Two Helices on a Rhodanese Domain: Residue Edits at a Mixed Nonpolar and Acidic Surface

The surface that the binder covers is mostly helical, with nonpolar side chains set among acidic ones and a short loop at one edge. It belongs to a rhodanese domain-containing protein from Verrucomicrobiales; the sequence shown may be only one domain of it. The binder is a minibinder of 91 residues. Nothing here was measured in a laboratory: structures and outcomes alike are computed.

Target sequence: MNAAAQLAVLAAVSLPASGICYRIVGPPDRKITCDPVTLKPHEICFEDVMTRWQGKVLWVDARPRKEWEADGVPGSILWNVDPAEDALKFEADAMERFVDSPTVIVYCGEGNCGLSLQVVEKILKLGVISEVHALHGGVGTLREAGLLKGSSSAP
Starting binder sequence: GSSSSSSSSSRREKIKMMIRKLKKMKKKLTGIKRRIKKMFKKYIKIRKKGKGGGDDDELKKIKEMMKMDVRVAIKMKRKIRKIMKKIMKLL

Modelled complex:
Amino acid sequence: MNAAAQLAVLAAVSLPASGICYRIVGPPDRKITCDPVTLKPHEICFEDVMTRWQGKVLWVDARPRKEWEADGVPGSILWNVDPAEDALKFEADAMERFVDSPTVIVYCGEGNCGLSLQVVEKILKLGVISEVHALHGGVGTLREAGLLKGSSSAP
Amino acid sequence: GSSSSSSSSSRREKIKMMIRKLKKMKKKLTGIKRRIKKMFKKYIKIRKKGKGGGDDDELKKIKEMMKMDVRVAIKMKRKIRKIMKKIMKLL
Repeated sequence: MNAAAQLAVLAAVSLPASGICYRIVGPPDRKITCDPVTLKPHEICFEDVMTRWQGKVLWVDARPRKEWEADGVPGSILWNVDPAEDALKFEADAMERFVDSPTVIVYCGEGNCGLSLQVVEKILKLGVISEVHALHGGVGTLREAGLLKGSSSAP
Repeated sequence: GSSSSSSSSSRREKIKMMIRKLKKMKKKLTGIKRRIKKMFKKYIKIRKKGKGGGDDDELKKIKEMMKMDVRVAIKMKRKIRKIMKKIMKLL
């Protein structure tokens, strides 16, 4: 057995291991970046949600009901600004959950993070909790993190 | 005297008192959480029967009562956590 064959075997073994490490610890599958310096008021990076609470938060989906039902974060509640929805029921549903999960992260669709900020303001106006943030990158960030319902690689 | 050695029996009694207080607070918290669930079920039931008229006023009243109980429950959970931290420091 020559040195070239030994090097080829070592390279073949190490390349799959590097790919696994890359997926686990290296750069994630990133299209969405989050710069803490440029965050809007009440907006938060996904990394900070994981660092501060290890993801143990109440996720609030600000998208249309059909989208939430399709792939919303498991255990999340719906609270959007759709005039056809019952805003008082959104408030009542959320208040039942705040006792056990008083840290709330609101997410919206990929291109509509302004709605998540509107929902953050509505939740803060209730006056029962103060740790309420809008997720930068919305549902796109959650898809990249694998937190959406049925997320094996697609919504 | 010194609180470290001559007060080990006193520290044990202090911890027992704090645990007893903690148990009472947890029992009260469970009761408040149960009341919140009952108010939520009542809210949903009224909502299903119909919208409008006096139902909106009753729904708003239930919401305000729920908000009060939620605030109390959250504050109580914070106090419970603080007591648990104090117990851990005394152990």

On the target, Leu88, Ala92, Met95, Phe98 and Val99 supply most of the nonpolar helical surface. Asp86, Glu91, Asp93, Glu96 and Asp100 add negative charge around it, and Gly127 and Val128 lie in the loop. The binder brings two helices. From helix 1, Phe40 and Tyr43 rest on the Ala92 region, while Lys33 and Arg47 form salt bridges with Asp100 and Asp86. From helix 2, Met66, Val70, Ala73 and Ile74 meet the nonpolar surface, flanked by the basic residues Lys63, Lys67, Arg71 and Lys77. This starting design is the first parent.

1. The first variant carries R71H, in helix 2 of the binder. In the parent, the Arg71 side chain hydrogen-bonds to the backbone of target Gly127 and lies against Val128. The edit is predicted to be strongly damaging, so the parent stays. Yet His71 keeps both contacts and adds a hydrogen bond to the backbone of Val128. Elsewhere, binder Arg47 loses its salt bridge with Asp86, and Lys67 leaves Met95. Histidine's shorter, weakly basic side chain may be a poorer fit, but the local contacts do not explain so large a drop.

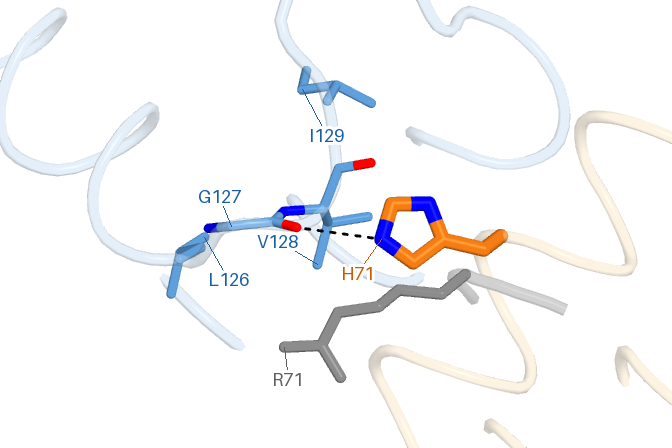
Close-up of R71H near target Leu126, Gly127, Val128 and Ile129, with the old side chain gray, the new one orange and the target's residues blue. The close-ups each come from a single predicted structure, whose polar contacts are dashed; the description keeps to bonds found in a majority of the models.

2. This variant combines K67L and A73Q, both in helix 2. Lys67 lies across target Met95, Leu126 and Val128; Ala73 sits against Val99. Together the edits are predicted to be strongly damaging, and the parent is kept. Neither new side chain is placed reliably, so no replacement contacts can be read. Glutamine is larger and more polar than alanine, which may suit Val99 poorly, but the pair cannot be separated.

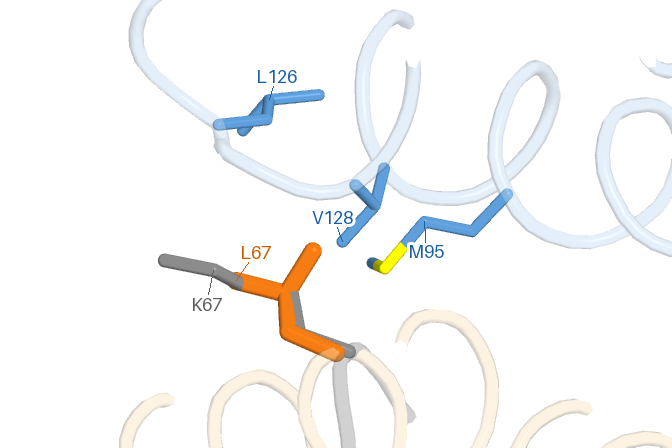
Close-up of K67L near target Met95, Leu126 and Val128.

3. Here helix 1 carries K37H and Y43R. Lys37 makes only slight contact with target Glu96, whereas Tyr43 covers Leu88 and Ala92. The combination is predicted to be strongly damaging; the parent does not change. The model gives no trustworthy position for either new residue. A likely contributor is the charge that arginine brings to a spot where an aromatic ring had met nonpolar side chains, though K37H may share the blame.

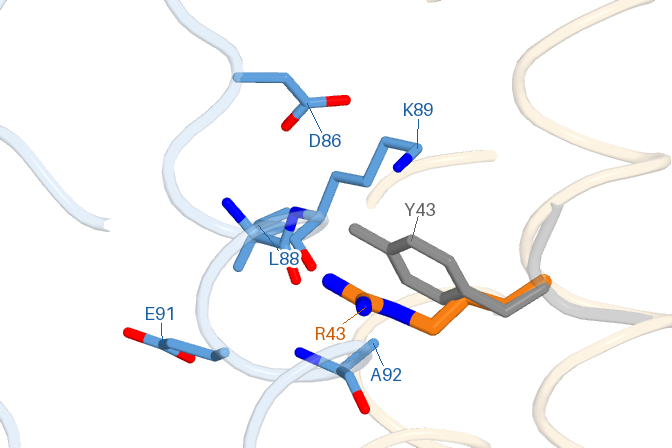
Close-up of Y43R, laid onto the earlier design's pose, near target Asp86, Leu88, Lys89, Glu91 and Ala92.

4. Two aromatic residues enter helix 2 through K67Y and R71W. The parent's Lys67 touches target Met95, Leu126 and Val128, and Arg71 reaches the backbone of Gly127 while resting on Val128. Strongly damaging is the prediction for the pair, which is not carried forward. The contacts of Tyr67 and Trp71 are too uncertain to interpret. Both edits remove a positive charge and add a bulky ring, which may be hard to fit beside the loop; which one matters more is unknown.

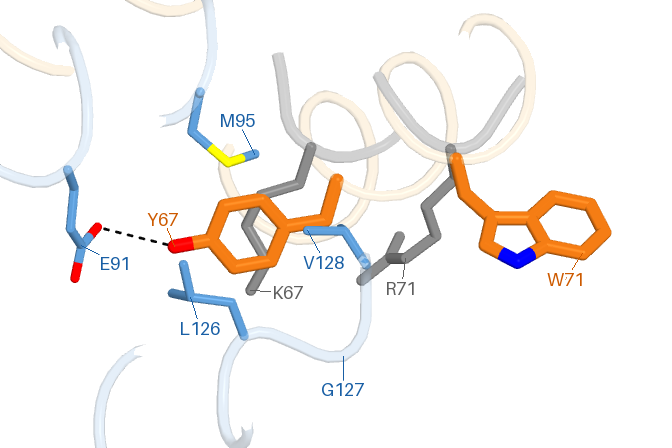
Close-up of K67Y and R71W near target Glu91, Met95, Leu126, Gly127 and Val128.

5. V70K changes a single residue in the middle of helix 2. Val70 nestles among target Met95, Val99 and Val128. The edit is predicted to be strongly damaging, and Val70 remains in the parent. No dependable placement emerges for Lys70. The probable reason is polarity: a charged amine is costly to bury among three nonpolar side chains.

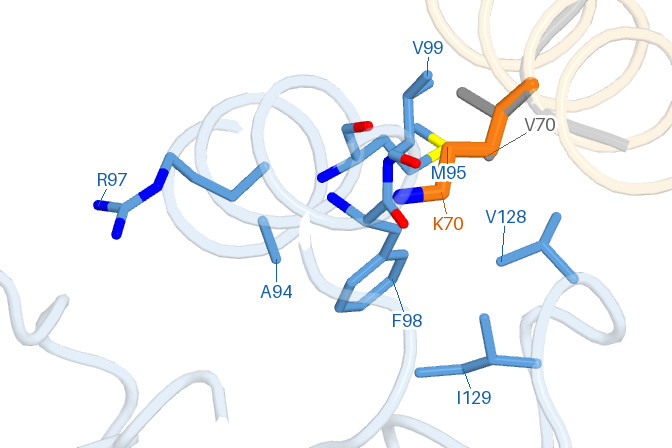
Close-up of V70K, laid onto the earlier design's pose, near target Ala94, Met95, Arg97, Phe98, Val99, Val128 and Ile129.

6. R71A returns to the position facing the loop. Arg71 offers a side-chain hydrogen bond to the Gly127 backbone and a surface for Val128. Its truncation to alanine is predicted to be strongly damaging, so arginine is retained. Ala71 has no confidently modelled contacts. Alanine is too short and nonpolar to replace the hydrogen bond, a plausible source of the loss.

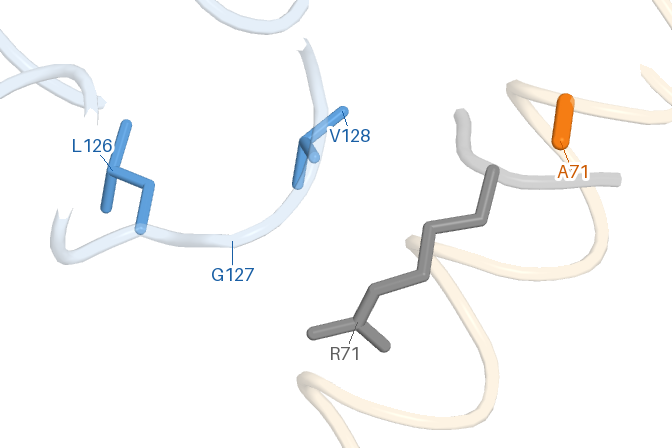
Close-up of R71A near target Leu126, Gly127 and Val128.

7. The next variant joins K33E to Y43R, both in helix 1. Lys33 forms a salt bridge with target Asp100 and touches Val99; Tyr43 lies on Leu88 and Ala92. These edits together are predicted to be strongly damaging, leaving the parent as it was. Neither Glu33 nor Arg43 settles into a reliable position. Glutamate would place negative charge near Asp100, a likely repulsion, but the variant does not isolate that effect from Y43R.

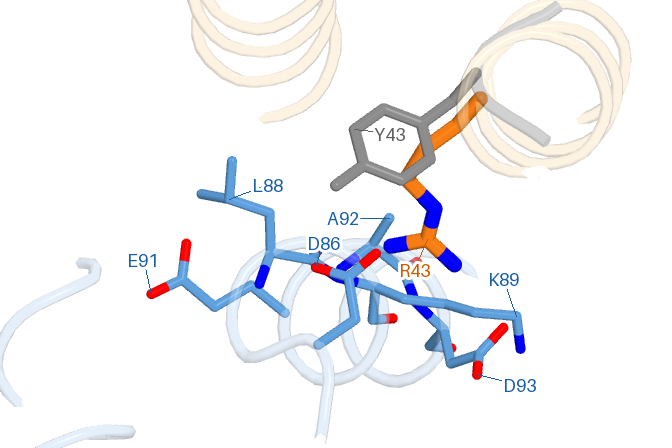
Close-up of Y43R, laid onto the earlier design's pose, near target Asp86, Leu88, Lys89, Glu91, Ala92 and Asp93.

8. With R71E, the charge at position 71 is reversed. The arginine being replaced hydrogen-bonds to the backbone of target Gly127 and covers part of Val128. The prediction is strongly damaging, and the parent keeps Arg71. Glu71 cannot be placed with confidence. Glutamate is shorter than arginine and carries the opposite charge, so it probably cannot take over the same role.

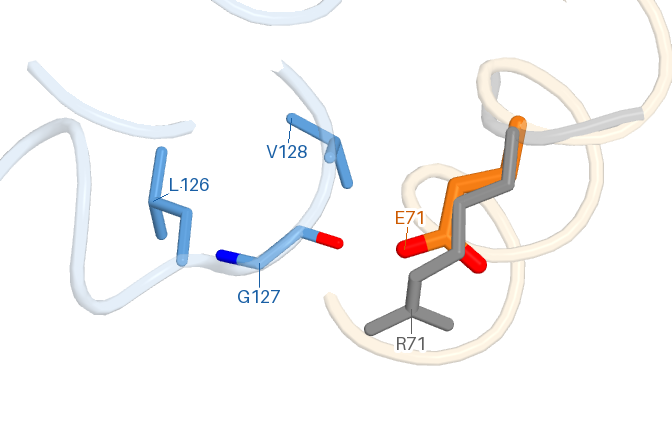
Close-up of R71E, laid onto the earlier design's pose, near target Leu126, Gly127 and Val128.

9. K77S shortens a side chain near the end of the helix 2 interface. Lys77 pairs with target Asp100 and runs along Val99. The edit is predicted to be strongly damaging; Lys77 stays. The model yields no clear contacts for Ser77. Serine lacks both the charge to pair with Asp100 and the length to cover Val99, which may account for the result.

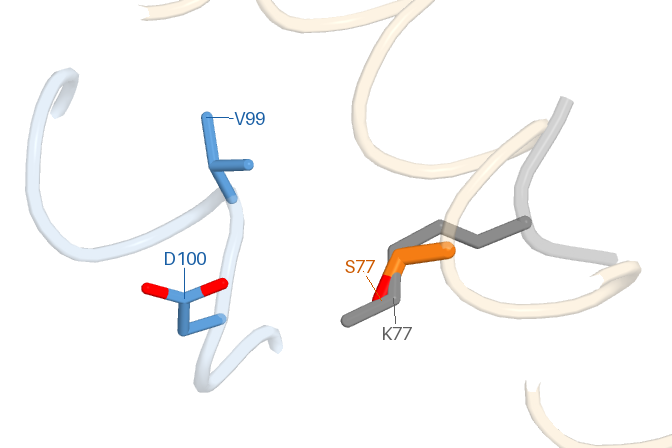
Close-up of K77S near target Val99 and Asp100.

10. I44L in helix 1 is paired with A73V in helix 2. Ile44 rests on target Lys89, and Ala73 on Val99. As a pair, the edits are predicted to be strongly damaging and are not retained. Neither new side chain has a dependable pose. All the residues involved are nonpolar, so polarity is no explanation; valine's extra bulk near Val99 is one possibility, but neither edit can be singled out.

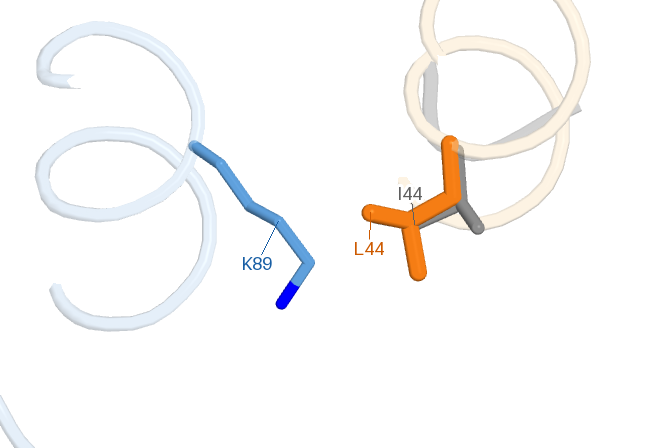
Close-up of I44L, laid onto the earlier design's pose, near target Lys89.

11. I74M exchanges one nonpolar residue of helix 2 for another. Ile74 contacts target Phe98 and Pro102. The variant is predicted to be strongly damaging, and the parent continues unchanged. Met74 turns up against Ile129 instead, while binder Lys37 gains contact with Glu96. Methionine's longer, more flexible chain may fill the original site less well, even though it remains nonpolar.

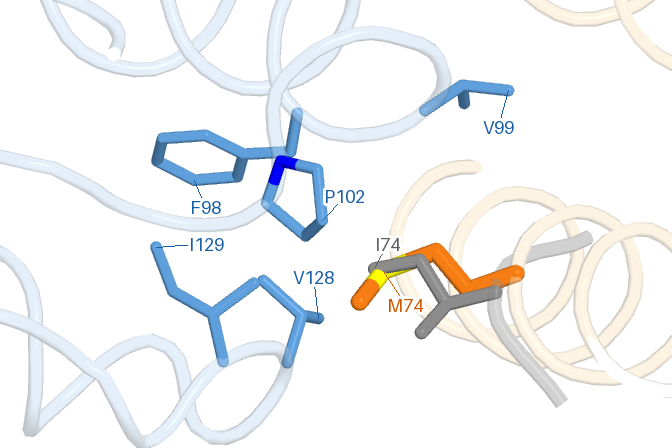
Close-up of I74M near target Phe98, Val99, Pro102, Val128 and Ile129.

12. K67P and I74F both fall in helix 2. Lys67 spans target Met95, Leu126 and Val128; Ile74 meets Phe98 and Pro102. The combination is predicted to be strongly damaging, so neither edit enters the parent. Positions for Pro67 and Phe74 are unreliable. Proline commonly disrupts a helix when placed within it, a likely problem here, though the effect of phenylalanine remains unresolved.

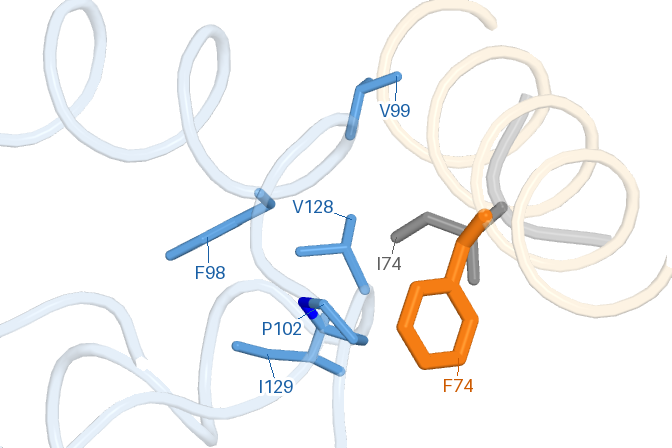
Close-up of I74F near target Phe98, Val99, Pro102, Val128 and Ile129.

13. K63L replaces a basic residue of helix 2 with a nonpolar one. Lys63 forms a salt bridge with target Glu91. The edit is predicted to be strongly advantageous, and the variant becomes the new parent. Leu63 now lies against Leu88, Glu91 and Ala92. Binder Lys67 takes up a salt bridge with Glu91, Arg47 touches Lys89, and Lys60 touches Leu88. In exchange, Lys67 leaves Leu126, Ile74 leaves Phe98, and Lys77 loses its salt bridge with Asp100. The gain probably reflects leucine's nonpolar match to Leu88 and Ala92.

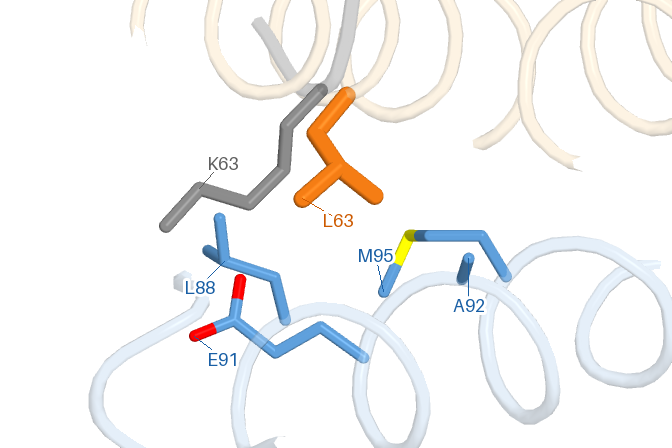
Close-up of K63L near target Leu88, Glu91, Ala92 and Met95.

14. V70T is made in this new parent, where Val70 contacts target Met95, Phe98, Val99 and Val128. The edit is predicted to be damaging, by a plain margin rather than a large one, and the parent retains valine. Thr70 keeps every contact except Phe98, and binder Met66 gains Ala92. Threonine is close to valine in size, so its polar hydroxyl in nonpolar surroundings is the likelier drawback.

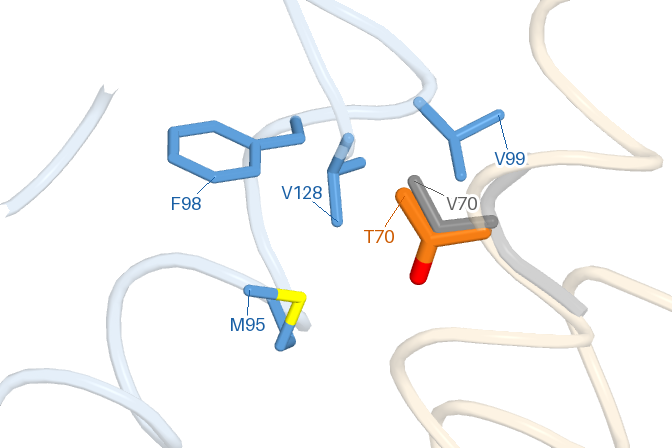
Close-up of V70T near target Met95, Phe98, Val99 and Val128.

15. Y43K tests position 43 alone. In the current parent, the Tyr43 side chain hydrogen-bonds to the backbone of target Leu88 and Lys89 and covers Leu88, Lys89 and Ala92. The edit is predicted to be strongly damaging and goes no further. Lys43 keeps only Ala92 and comes close to target Lys89, where like charges should repel. Binder Leu59 gains Leu88, but Ile44 and Arg47 leave Lys89, and Lys67 loses its salt bridge with Glu91.

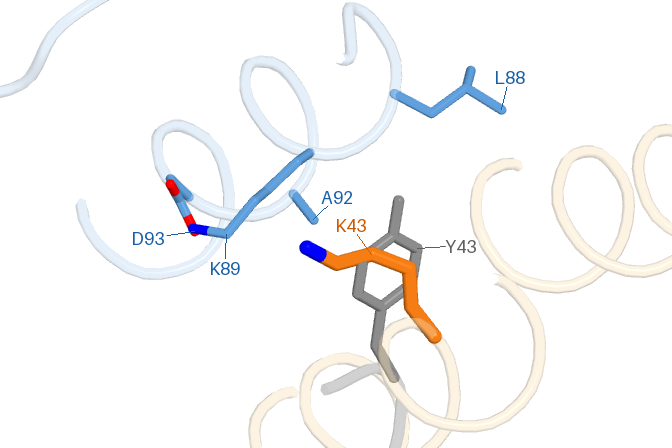
Close-up of Y43K near target Leu88, Lys89, Ala92 and Asp93.

16. F40Y and Y43F, both in helix 1, add a hydroxyl at one position and remove it at the other. Phe40 touches target Ala92 and Glu96; Tyr43 has the contacts just described. The pair is predicted to be advantageous by a plain margin and forms the next parent. Tyr40 gains a hydrogen bond to Asp93 and contacts Ala92, Asp93 and Glu96. Phe43 gives up the backbone hydrogen bonds but still covers Leu88, Lys89 and Ala92. Binder Arg47 leaves Lys89, and Lys67 loses its salt bridge with Glu91. The new polar contact at Asp93 may help, but the two edits were not separated.

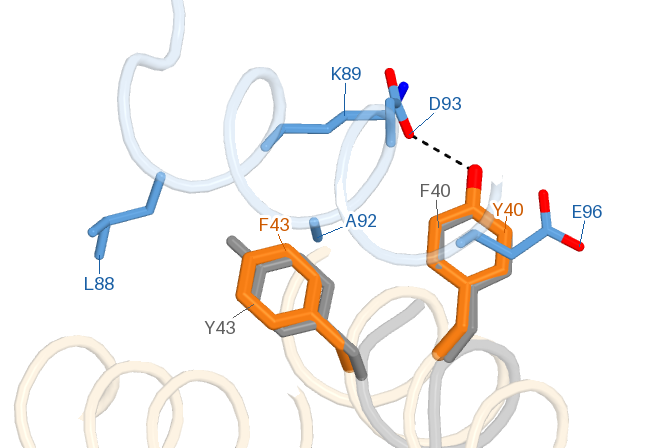
Close-up of F40Y and Y43F near target Leu88, Lys89, Ala92, Asp93 and Glu96.

17. R47Y changes the helix 1 residue whose salt bridge reaches target Asp86. It is predicted to be tolerated, with essentially no change, and the parent keeps arginine. Tyr47 loses the salt bridge but lies against Asp86 and Lys89. The added aromatic contact may offset the lost charge pairing.

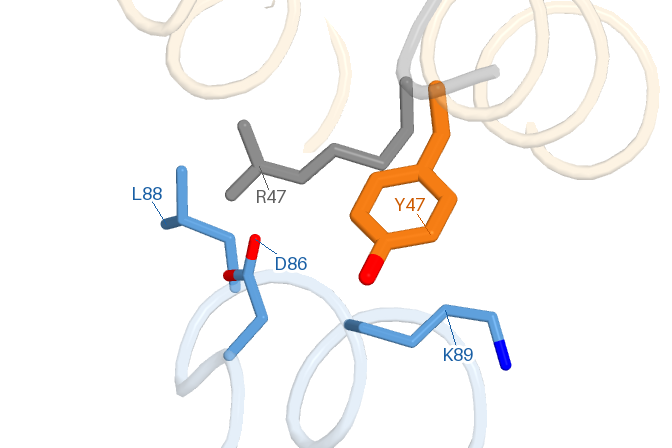
Close-up of R47Y near target Asp86, Leu88 and Lys89.

The overall best is therefore the parent carrying K63L, F40Y and Y43F, predicted to be far better than the starting design.

Final binder sequence: GSSSSSSSSSRREKIKMMIRKLKKMKKKLTGIKRRIKKMYKKFIKIRKKGKGGGDDDELKKILEMMKMDVRVAIKMKRKIRKIMKKIMKLL

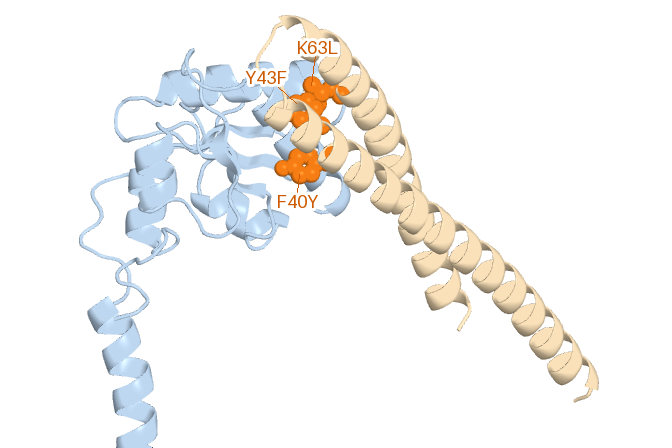
The whole final complex, with the target pale blue, the binder pale orange and the side chains that differ from the start shown as orange spheres.

What this target wants from a binder, as far as the predictions favor it, is a nonpolar core with selective polar contacts at its edges. Positions 63 and 70 carry much of that core. Leucine at 63 suits Leu88 and Ala92 better than lysine, even at the cost of a salt bridge. Valine at 70 suits Met95, Phe98, Val99 and Val128; lysine and even threonine are disfavored. Position 43 calls for an aromatic residue over Leu88 and Ala92, and positive charge there is best avoided. Tyrosine at 40 can reach Asp93, although its benefit was seen only alongside Y43F.

At the loop, arginine is favored at position 71: histidine, alanine and glutamate each fare much worse, though histidine's retained contacts leave the reason partly open. Lysine at 77 is preferred to serine; because its salt bridge with Asp100 is absent from the final model, its reach along Val99 may matter more. At 47, either arginine or tyrosine appears acceptable. Isoleucine at 74 was favored over methionine in the starting design, but it makes no listed contact in the final one. Evidence at 33, 37, 44, 67 and 73 comes only from combined edits, so caution there is wiser than a firm rule.